# Nanobody substitutions against an Ignavibacterium STAS domain protein

A glutamate stands out on the target, a STAS domain-containing protein from Ignavibacterium, placing a negative charge beside a largely hydrophobic patch of helical surface. The binder is a 116-residue nanobody that covers this site with all three CDR loops. All structures and binding outcomes here are computed predictions, and none is measured.

Target sequence: MLDFERRMAYGFVIEKVNLSRATIKEAQEFKVLLDEDILRGHTIIIVDLSECEFMDSTFIGVLVVTFKKLVKLGGSLKIVKPGLFANSILNYTGSIEVFEIFDTLNDALSSIKDKKPLREEILN

Starting nanobody: QLQLVESGGGLVQAGGSMRLSCAASGTFDILMMGWHRQAPGKQRELVAKIVWGRPYYDDSVKGRFTISRDNTKNTVYLQMNSLKVEDTAVYYCAAVTFEGFVNWYWGQGTQVTVSS

A model of the two together, with the target as the first chain:
Amino acid sequence: MLDFERRMAYGFVIEKVNLSRATIKEAQEFKVLLDEDILRGHTIIIVDLSECEFMDSTFIGVLVVTFKKLVKLGGSLKIVKPGLFANSILNYTGSIEVFEIFDTLNDALSSIKDKKPLREEILN
Amino acid sequence: QLQLVESGGGLVQAGGSMRLSCAASGTFDILMMGWHRQAPGKQRELVAKIVWGRPYYDDSVKGRFTISRDNTKNTVYLQMNSLKVEDTAVYYCAAVTFEGFVNWYWGQGTQVTVSS
């Protein structure tokens, strides 16, 4: 299984993090992948952290830099919440106040289209 | 270091209005500025914040409070209308910065008292 898995849904890119621990060891690779998504013209990126139990400050920093790039382009960064331990790190550091964090991937997708969760055939 | 200086606050009658200001001094990237409040015997809770020009409000204040930011002065404002006794609290300015890492900063707080 790759550390990062890219897929497309409804014209939006989803970067799934298949790491239980996302740290400086993987941060540069992830930054390159996100930068490629932006270069390909994607201005809304969903980062799925649902399997991630720990993140260090370097990995969180990649999320912040990507957030800033996307906002400058009129886009957004959406995050599917990580496990309890990693989520408490996001809260403790103040990162939770910056990012749009969703309980599920489906919630994140619904937030992009029409602000309505009822377009389910398109969102699946 | 970032310093946050609040101004405004005080006593107002229910149904009245009040405006709070918070100026940030420093040169860091500020990702978020906003307001939290703490009523007696309660935990501090988010009231409103701005993240890169996008405002967010707690449901208890939505439609009554308006947050705005002057990016040239790193100053955030909270316009509070239709004040209720339940809005009585110490209001804290908050900021989250990116300085190679994400960090919190807090003001000293200003008392808002809404009398019936």

Numbering runs sequentially along each chain and follows no antibody scheme. Every substitution is in the binder and is made on the running best, initially the starting design.

## CDR2 and the hydrophobic patch

Round 1 makes Arg54→Gly/Tyr56→Lys at two CDR2 positions with no steady target contact. Set against the running best, the variant is predicted to be a far weaker binder. It has no reliable bound pose, so contacts cannot explain the loss, though glycine may loosen the loop.

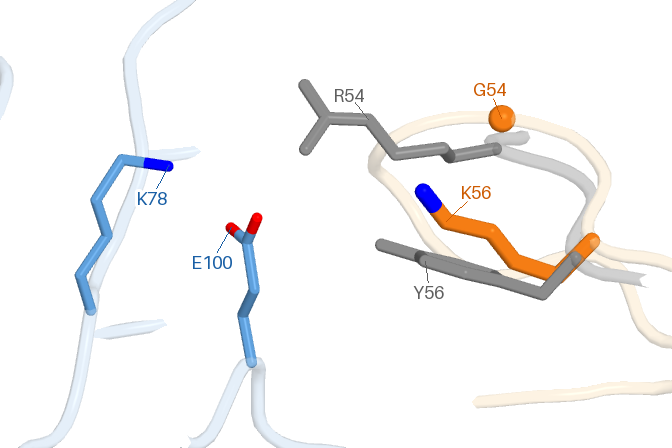
Arg54→Gly/Tyr56→Lys near target Lys78 and Glu100, with old side chains gray, new ones orange and target residues blue. The close-ups each come from a single predicted structure, whose polar contacts are dashed; some don't hold up in repeat predictions, and the text doesn't count them.

Round 2 makes Val51→Tyr/Phe98→Tyr. Val51 in CDR2 rests on target Phe67 and Val98, while Phe98 in CDR3 covers target Gly61, Val64 and Val65. The pair yields a binder expected to grip far less firmly than the running best. Its placement is uncertain. Extra bulk at 51 or a hydroxyl at either position could suit these nonpolar surfaces poorly.

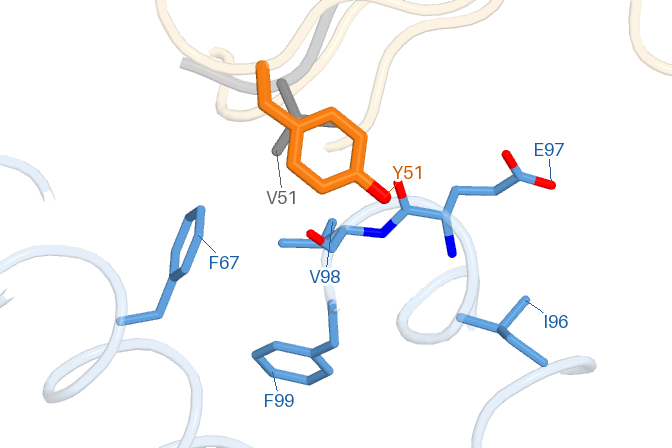
Val51→Tyr, overlaid on the earlier pose, near target Phe67, Glu97 and Val98.

## Around target Gly94 and Glu97

Round 3 makes Met32→Val/Val102→Leu. Met32 in CDR1 lies against target Glu97, and Val102 in CDR3 against target Gly94 and Ser95. This form is predicted to perform far worse than the running best. No convincing complex emerges. Valine may lack methionine's reach, or leucine may fit awkwardly against the target backbone.

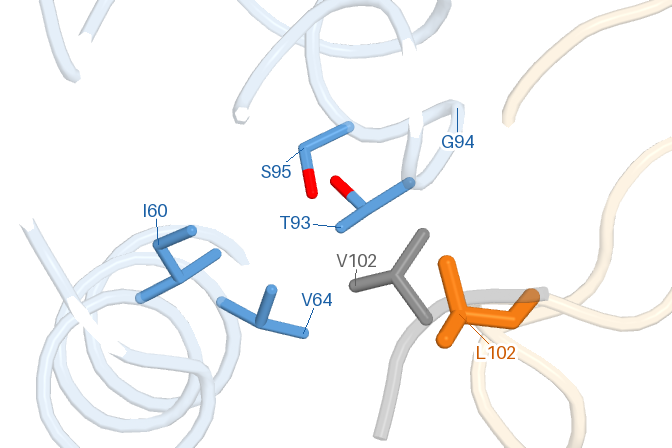
Val102→Leu near target Val64, Thr93, Gly94 and Ser95.

Round 4 makes Trp104→Arg in CDR3, where the indole touches target Gly94 and Glu97. With arginine in place, the target is modelled as engaged far better than by the running best. Arg104 keeps the Gly94 contact, forms a salt bridge with Glu97 and hydrogen-bonds to the backbone of target Asn91. Glu97 also gains a hydrogen bond from binder framework His36 and loses its salt bridge with binder Lys49. A flexible, positive hydrogen-bond donor probably matches the carboxylate and nearby backbone better than an indole does. Arg104 is carried forward.

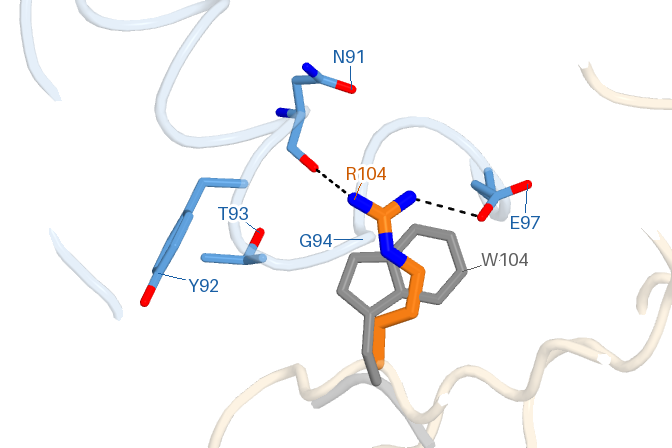
Trp104→Arg beside target Asn91, Thr93, Gly94 and Glu97.

## The helix face from target Gly61 to Lys68

Round 5 makes Asp29→Thr/Leu31→Asn in CDR1. Asp29 forms a salt bridge with target Lys68, and Leu31 nestles among target Val64, Lys68 and Val98. Of the running best and this variant, the better predicted binder is the running best, by far. The variant cannot be placed reliably. It gives up both a charge and a hydrophobic side chain, and either could matter.

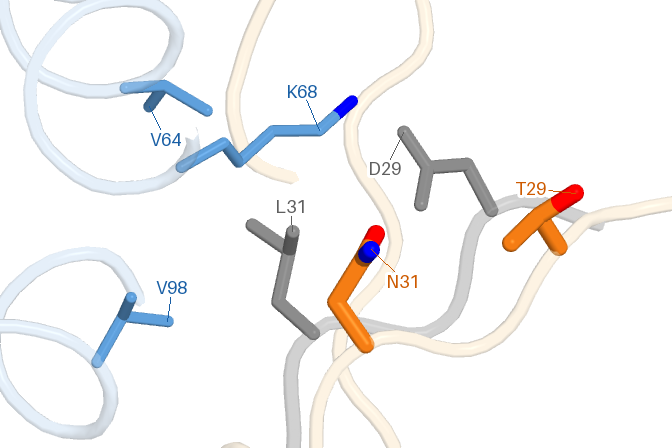
Asp29→Thr/Leu31→Asn, overlaid on the earlier pose, near target Val64, Lys68 and Val98.

Round 6 makes Asp29→Arg/Phe98→Leu, replacing the partner of target Lys68 and the ring over target Gly61 and Val64. Set against the running best, the variant is computed to be a far weaker binder. Its pose is unresolved. Repulsion between arginine and Lys68 is plausible, as is poorer packing by leucine.

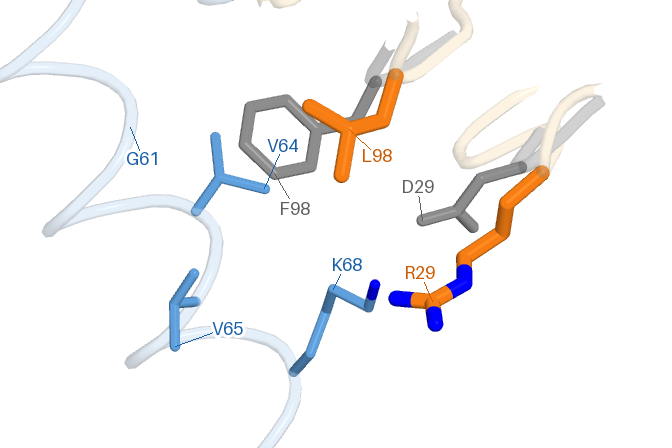
Asp29→Arg/Phe98→Leu, overlaid on the earlier pose, near target Gly61, Val64 and Lys68.

Round 7 makes Phe98→Leu alone, changing only the ring over target Gly61 and Val64. This yields a binder predicted to grip far less firmly than the running best. Leucine keeps Val64 but loses Gly61, while binder Val102 trades target Thr93 for Val64. Glycine leaves a shallow hollow on a helix, which a flat ring probably fills better than a shorter, branched chain.

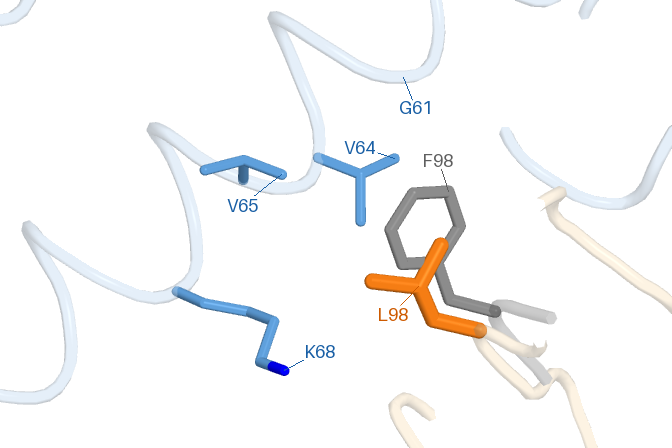
Phe98→Leu facing target Gly61, Val64, Val65 and Lys68.

Round 8 makes Arg54→Phe/Phe98→Val. Arg54 grazes the target loop at Gly74 and Gly75, and Phe98 sits on target Gly61 and Val64. This form is expected to perform far worse than the running best. Phe54 only brushes target Val71, and the new valine scarcely reaches Val64. Lost packing at binder position 98 is the likelier cause, and a new backbone hydrogen bond between binder Arg104 and target Thr93 does not compensate.

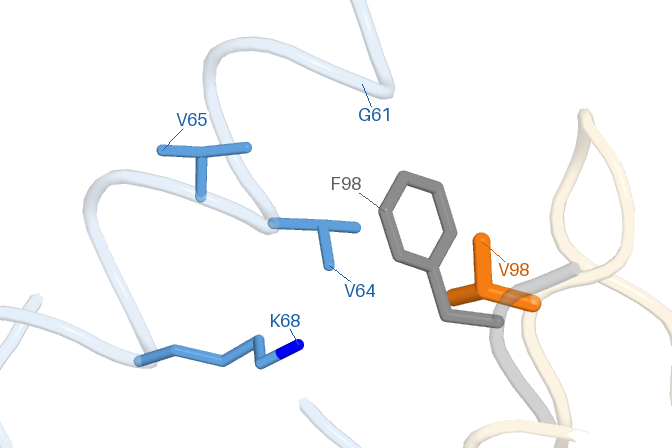
Phe98→Val facing target Gly61, Val64, Val65 and Lys68.

Round 9 makes Arg54→Tyr/Phe98→Leu, altering the same light loop contact and helix packing. With these in place, predicted engagement is far worse than with the running best. Tyr54 finds no lasting partner, Leu98 touches only target Val64, and binder Val102 loses target Thr93. The leucine could account for this, as in round 7.

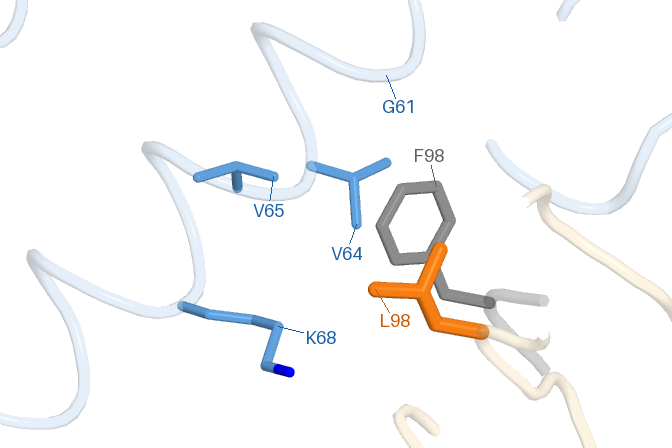
Phe98→Leu beside target Gly61, Val64 and Val65.

## CDR2 near target Phe67 and Gly75

Round 10 makes Arg54→Asn, where arginine skims target Gly74 and Gly75. Of the variant and the running best, neither is predicted to be the better binder. Asn54 has no steady contact, suggesting that arginine's light touch contributes little in this design. Arg54 stays.

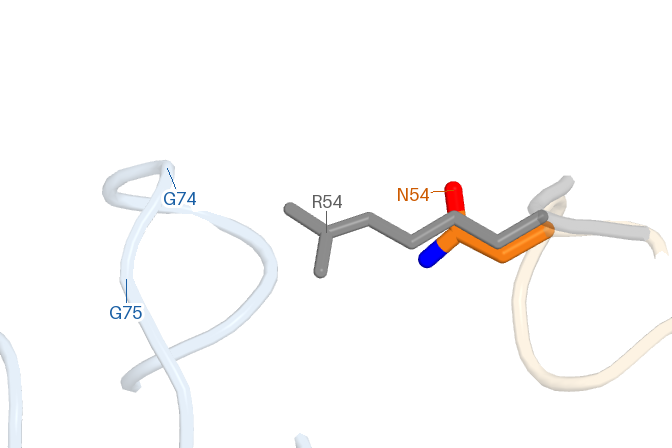
Arg54→Asn near target Gly74 and Gly75.

Round 11 makes Val51→Ile/Arg54→Asn, combining that substitution with a change to the valine on target Phe67 and Val98. Set against the running best, the variant is a weaker predicted binder. Ile51 keeps both partners and Asn54 again has none. Since Asn54 alone is neutral, isoleucine is the likely cause. Its contacts do not show why, but the extra carbon may crowd a snug site.

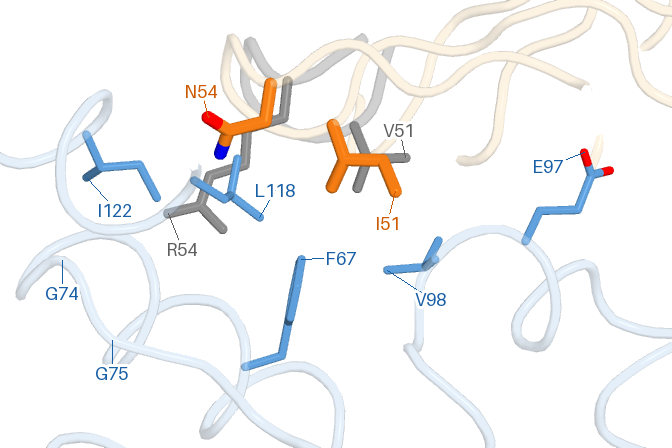
Val51→Ile/Arg54→Asn near target Phe67, Gly74, Gly75 and Val98.

## CDR3 and the rim at target Val71

Round 12 makes Phe98→Leu/Arg104→His. Phe98 covers target Gly61 and Val64, while Arg104 links target Asn91, Gly94 and Glu97. The pair yields a binder modelled to grip far less firmly than the running best. No dependable pose results. Histidine is shorter and mostly neutral, so it probably cannot replace the salt bridge, but Leu98 alone already causes a large loss.

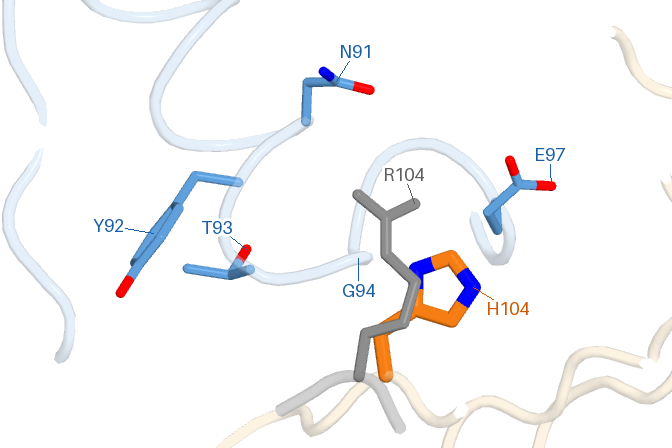
Arg104→His beside target Asn91, Gly94 and Glu97.

Round 13 makes Trp52→Ser/Asn103→Glu. Trp52 in CDR2 spreads over target Phe67, Lys68, Val71 and Lys72, and Asn103 in CDR3 grazes target Thr93. This form is predicted to perform better than the running best. Ser52 touches only Val71, and Glu103 still just skims Thr93, so the contacts do not explain the gain. The indole may be too bulky here, but neither substitution is tested alone. Both are carried forward.

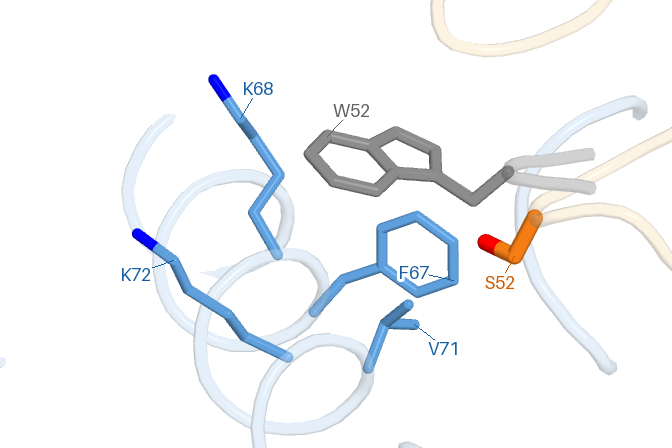
Trp52→Ser facing target Phe67, Lys68, Val71 and Lys72.

Round 14 makes Phe98→Tyr/Val102→Leu. Phe98 now lies on target Gly61, Val64 and Val65, and Val102 on target Thr93 and Ser95. With this pair in place, computed engagement is far worse than with the running best. Tyr98 loses Val65. Leu102 leaves Thr93, touches target Val64, Gly94, Ser95 and Phe99, and makes a backbone hydrogen bond with Gly94. Binder Ser52 also reaches target Phe67, and binder Arg54 bonds to the backbone of target Gly75. A poorly accommodated hydroxyl or a crowded leucine may outweigh these added contacts.

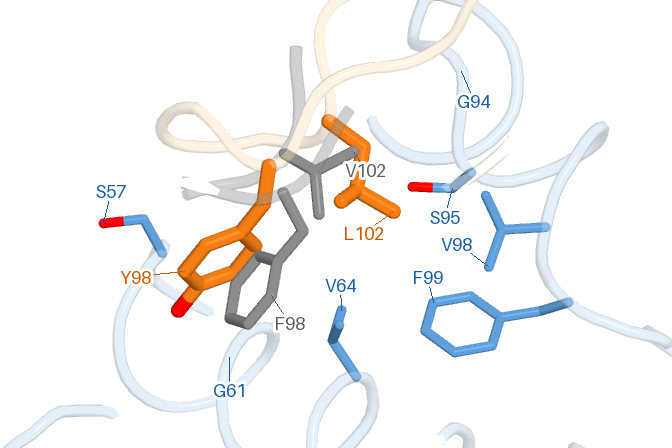
Phe98→Tyr/Val102→Leu near target Gly61, Val64, Gly94, Ser95 and Phe99.

Round 15 makes Ser52→Leu/Glu103→Gln, where serine touches target Val71 and glutamate brushes target Thr93. Of the running best and this variant, the better predicted binder is the variant. Leu52 spans target Phe67, Lys68 and Val71, while Gln103 remains at the fringe of Thr93. Binder Arg54 now leans on Val71 and hydrogen-bonds to the backbone of target Gly75. Leucine plausibly restores hydrophobic packing without tryptophan's bulk, though removing the charge at 103 may also help. Both substitutions are carried forward.

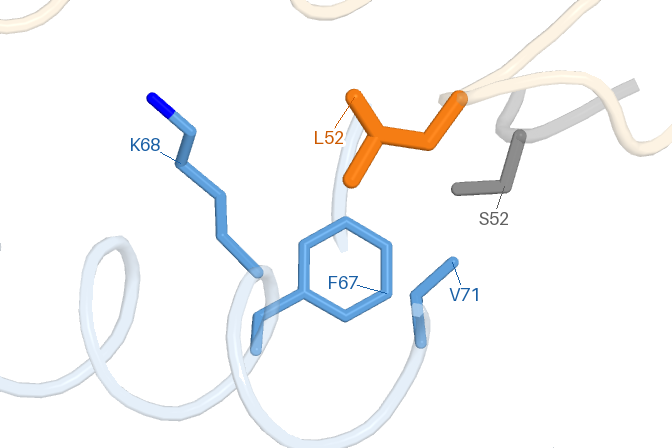
Ser52→Leu facing target Phe67, Lys68 and Val71.

## CDR1 at target Lys68

Round 16 makes Asp29→Glu, lengthening the acid paired with target Lys68. Set against the running best, the variant is predicted to be a roughly equivalent binder. Glu29 keeps the salt bridge and adds packing against the lysine, suggesting that charge matters more than length here. Asp29 stays.

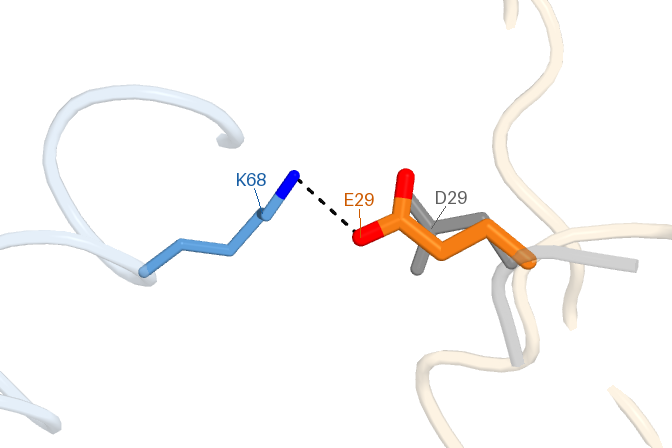
Asp29→Glu beside target Lys68.

## The whole interface

The best design overall comes from round 15. It differs from the start by Trp52→Leu/Asn103→Gln/Trp104→Arg and is predicted to bind far better, with a confidently modelled interface.

Final nanobody: QLQLVESGGGLVQAGGSMRLSCAASGTFDILMMGWHRQAPGKQRELVAKIVLGRPYYDDSVKGRFTISRDNTKNTVYLQMNSLKVEDTAVYYCAAVTFEGFVQRYWGQGTQVTVSS

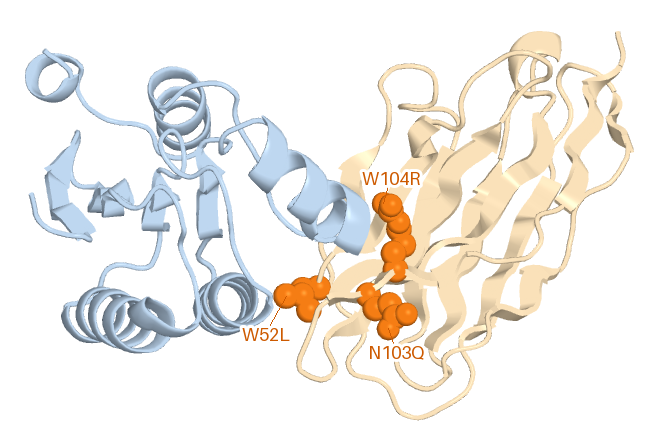
The final complex, with the target pale blue, the binder pale orange and the side chains that differ from the start as orange spheres.

The predictions favor a binder that surrounds target Glu97 with polar partners and covers the neighbouring helix with closely fitting nonpolar groups. Single substitutions give the clearest support to two binder residues: Arg104, which pairs with Glu97 and bonds to the nearby backbone, and Phe98, whose ring covers target Gly61, Val64 and Val65. Binder Met32, His36, Lys49 and Val96 complete the contacts around Glu97.

With less certainty, since the evidence comes mostly from paired substitutions, the predictions favor an acid at binder position 29 for target Lys68, leucines at 31 and 52 against the helix, and compact valines at 51 and 102. Positions 54 and 103 lie at the periphery. The changes they disfavor are a smaller aliphatic side chain at 98 and, more tentatively, a hydroxyl on that ring, extra bulk at 51 or 102, a polar residue at 31 and loss of the negative charge at 29.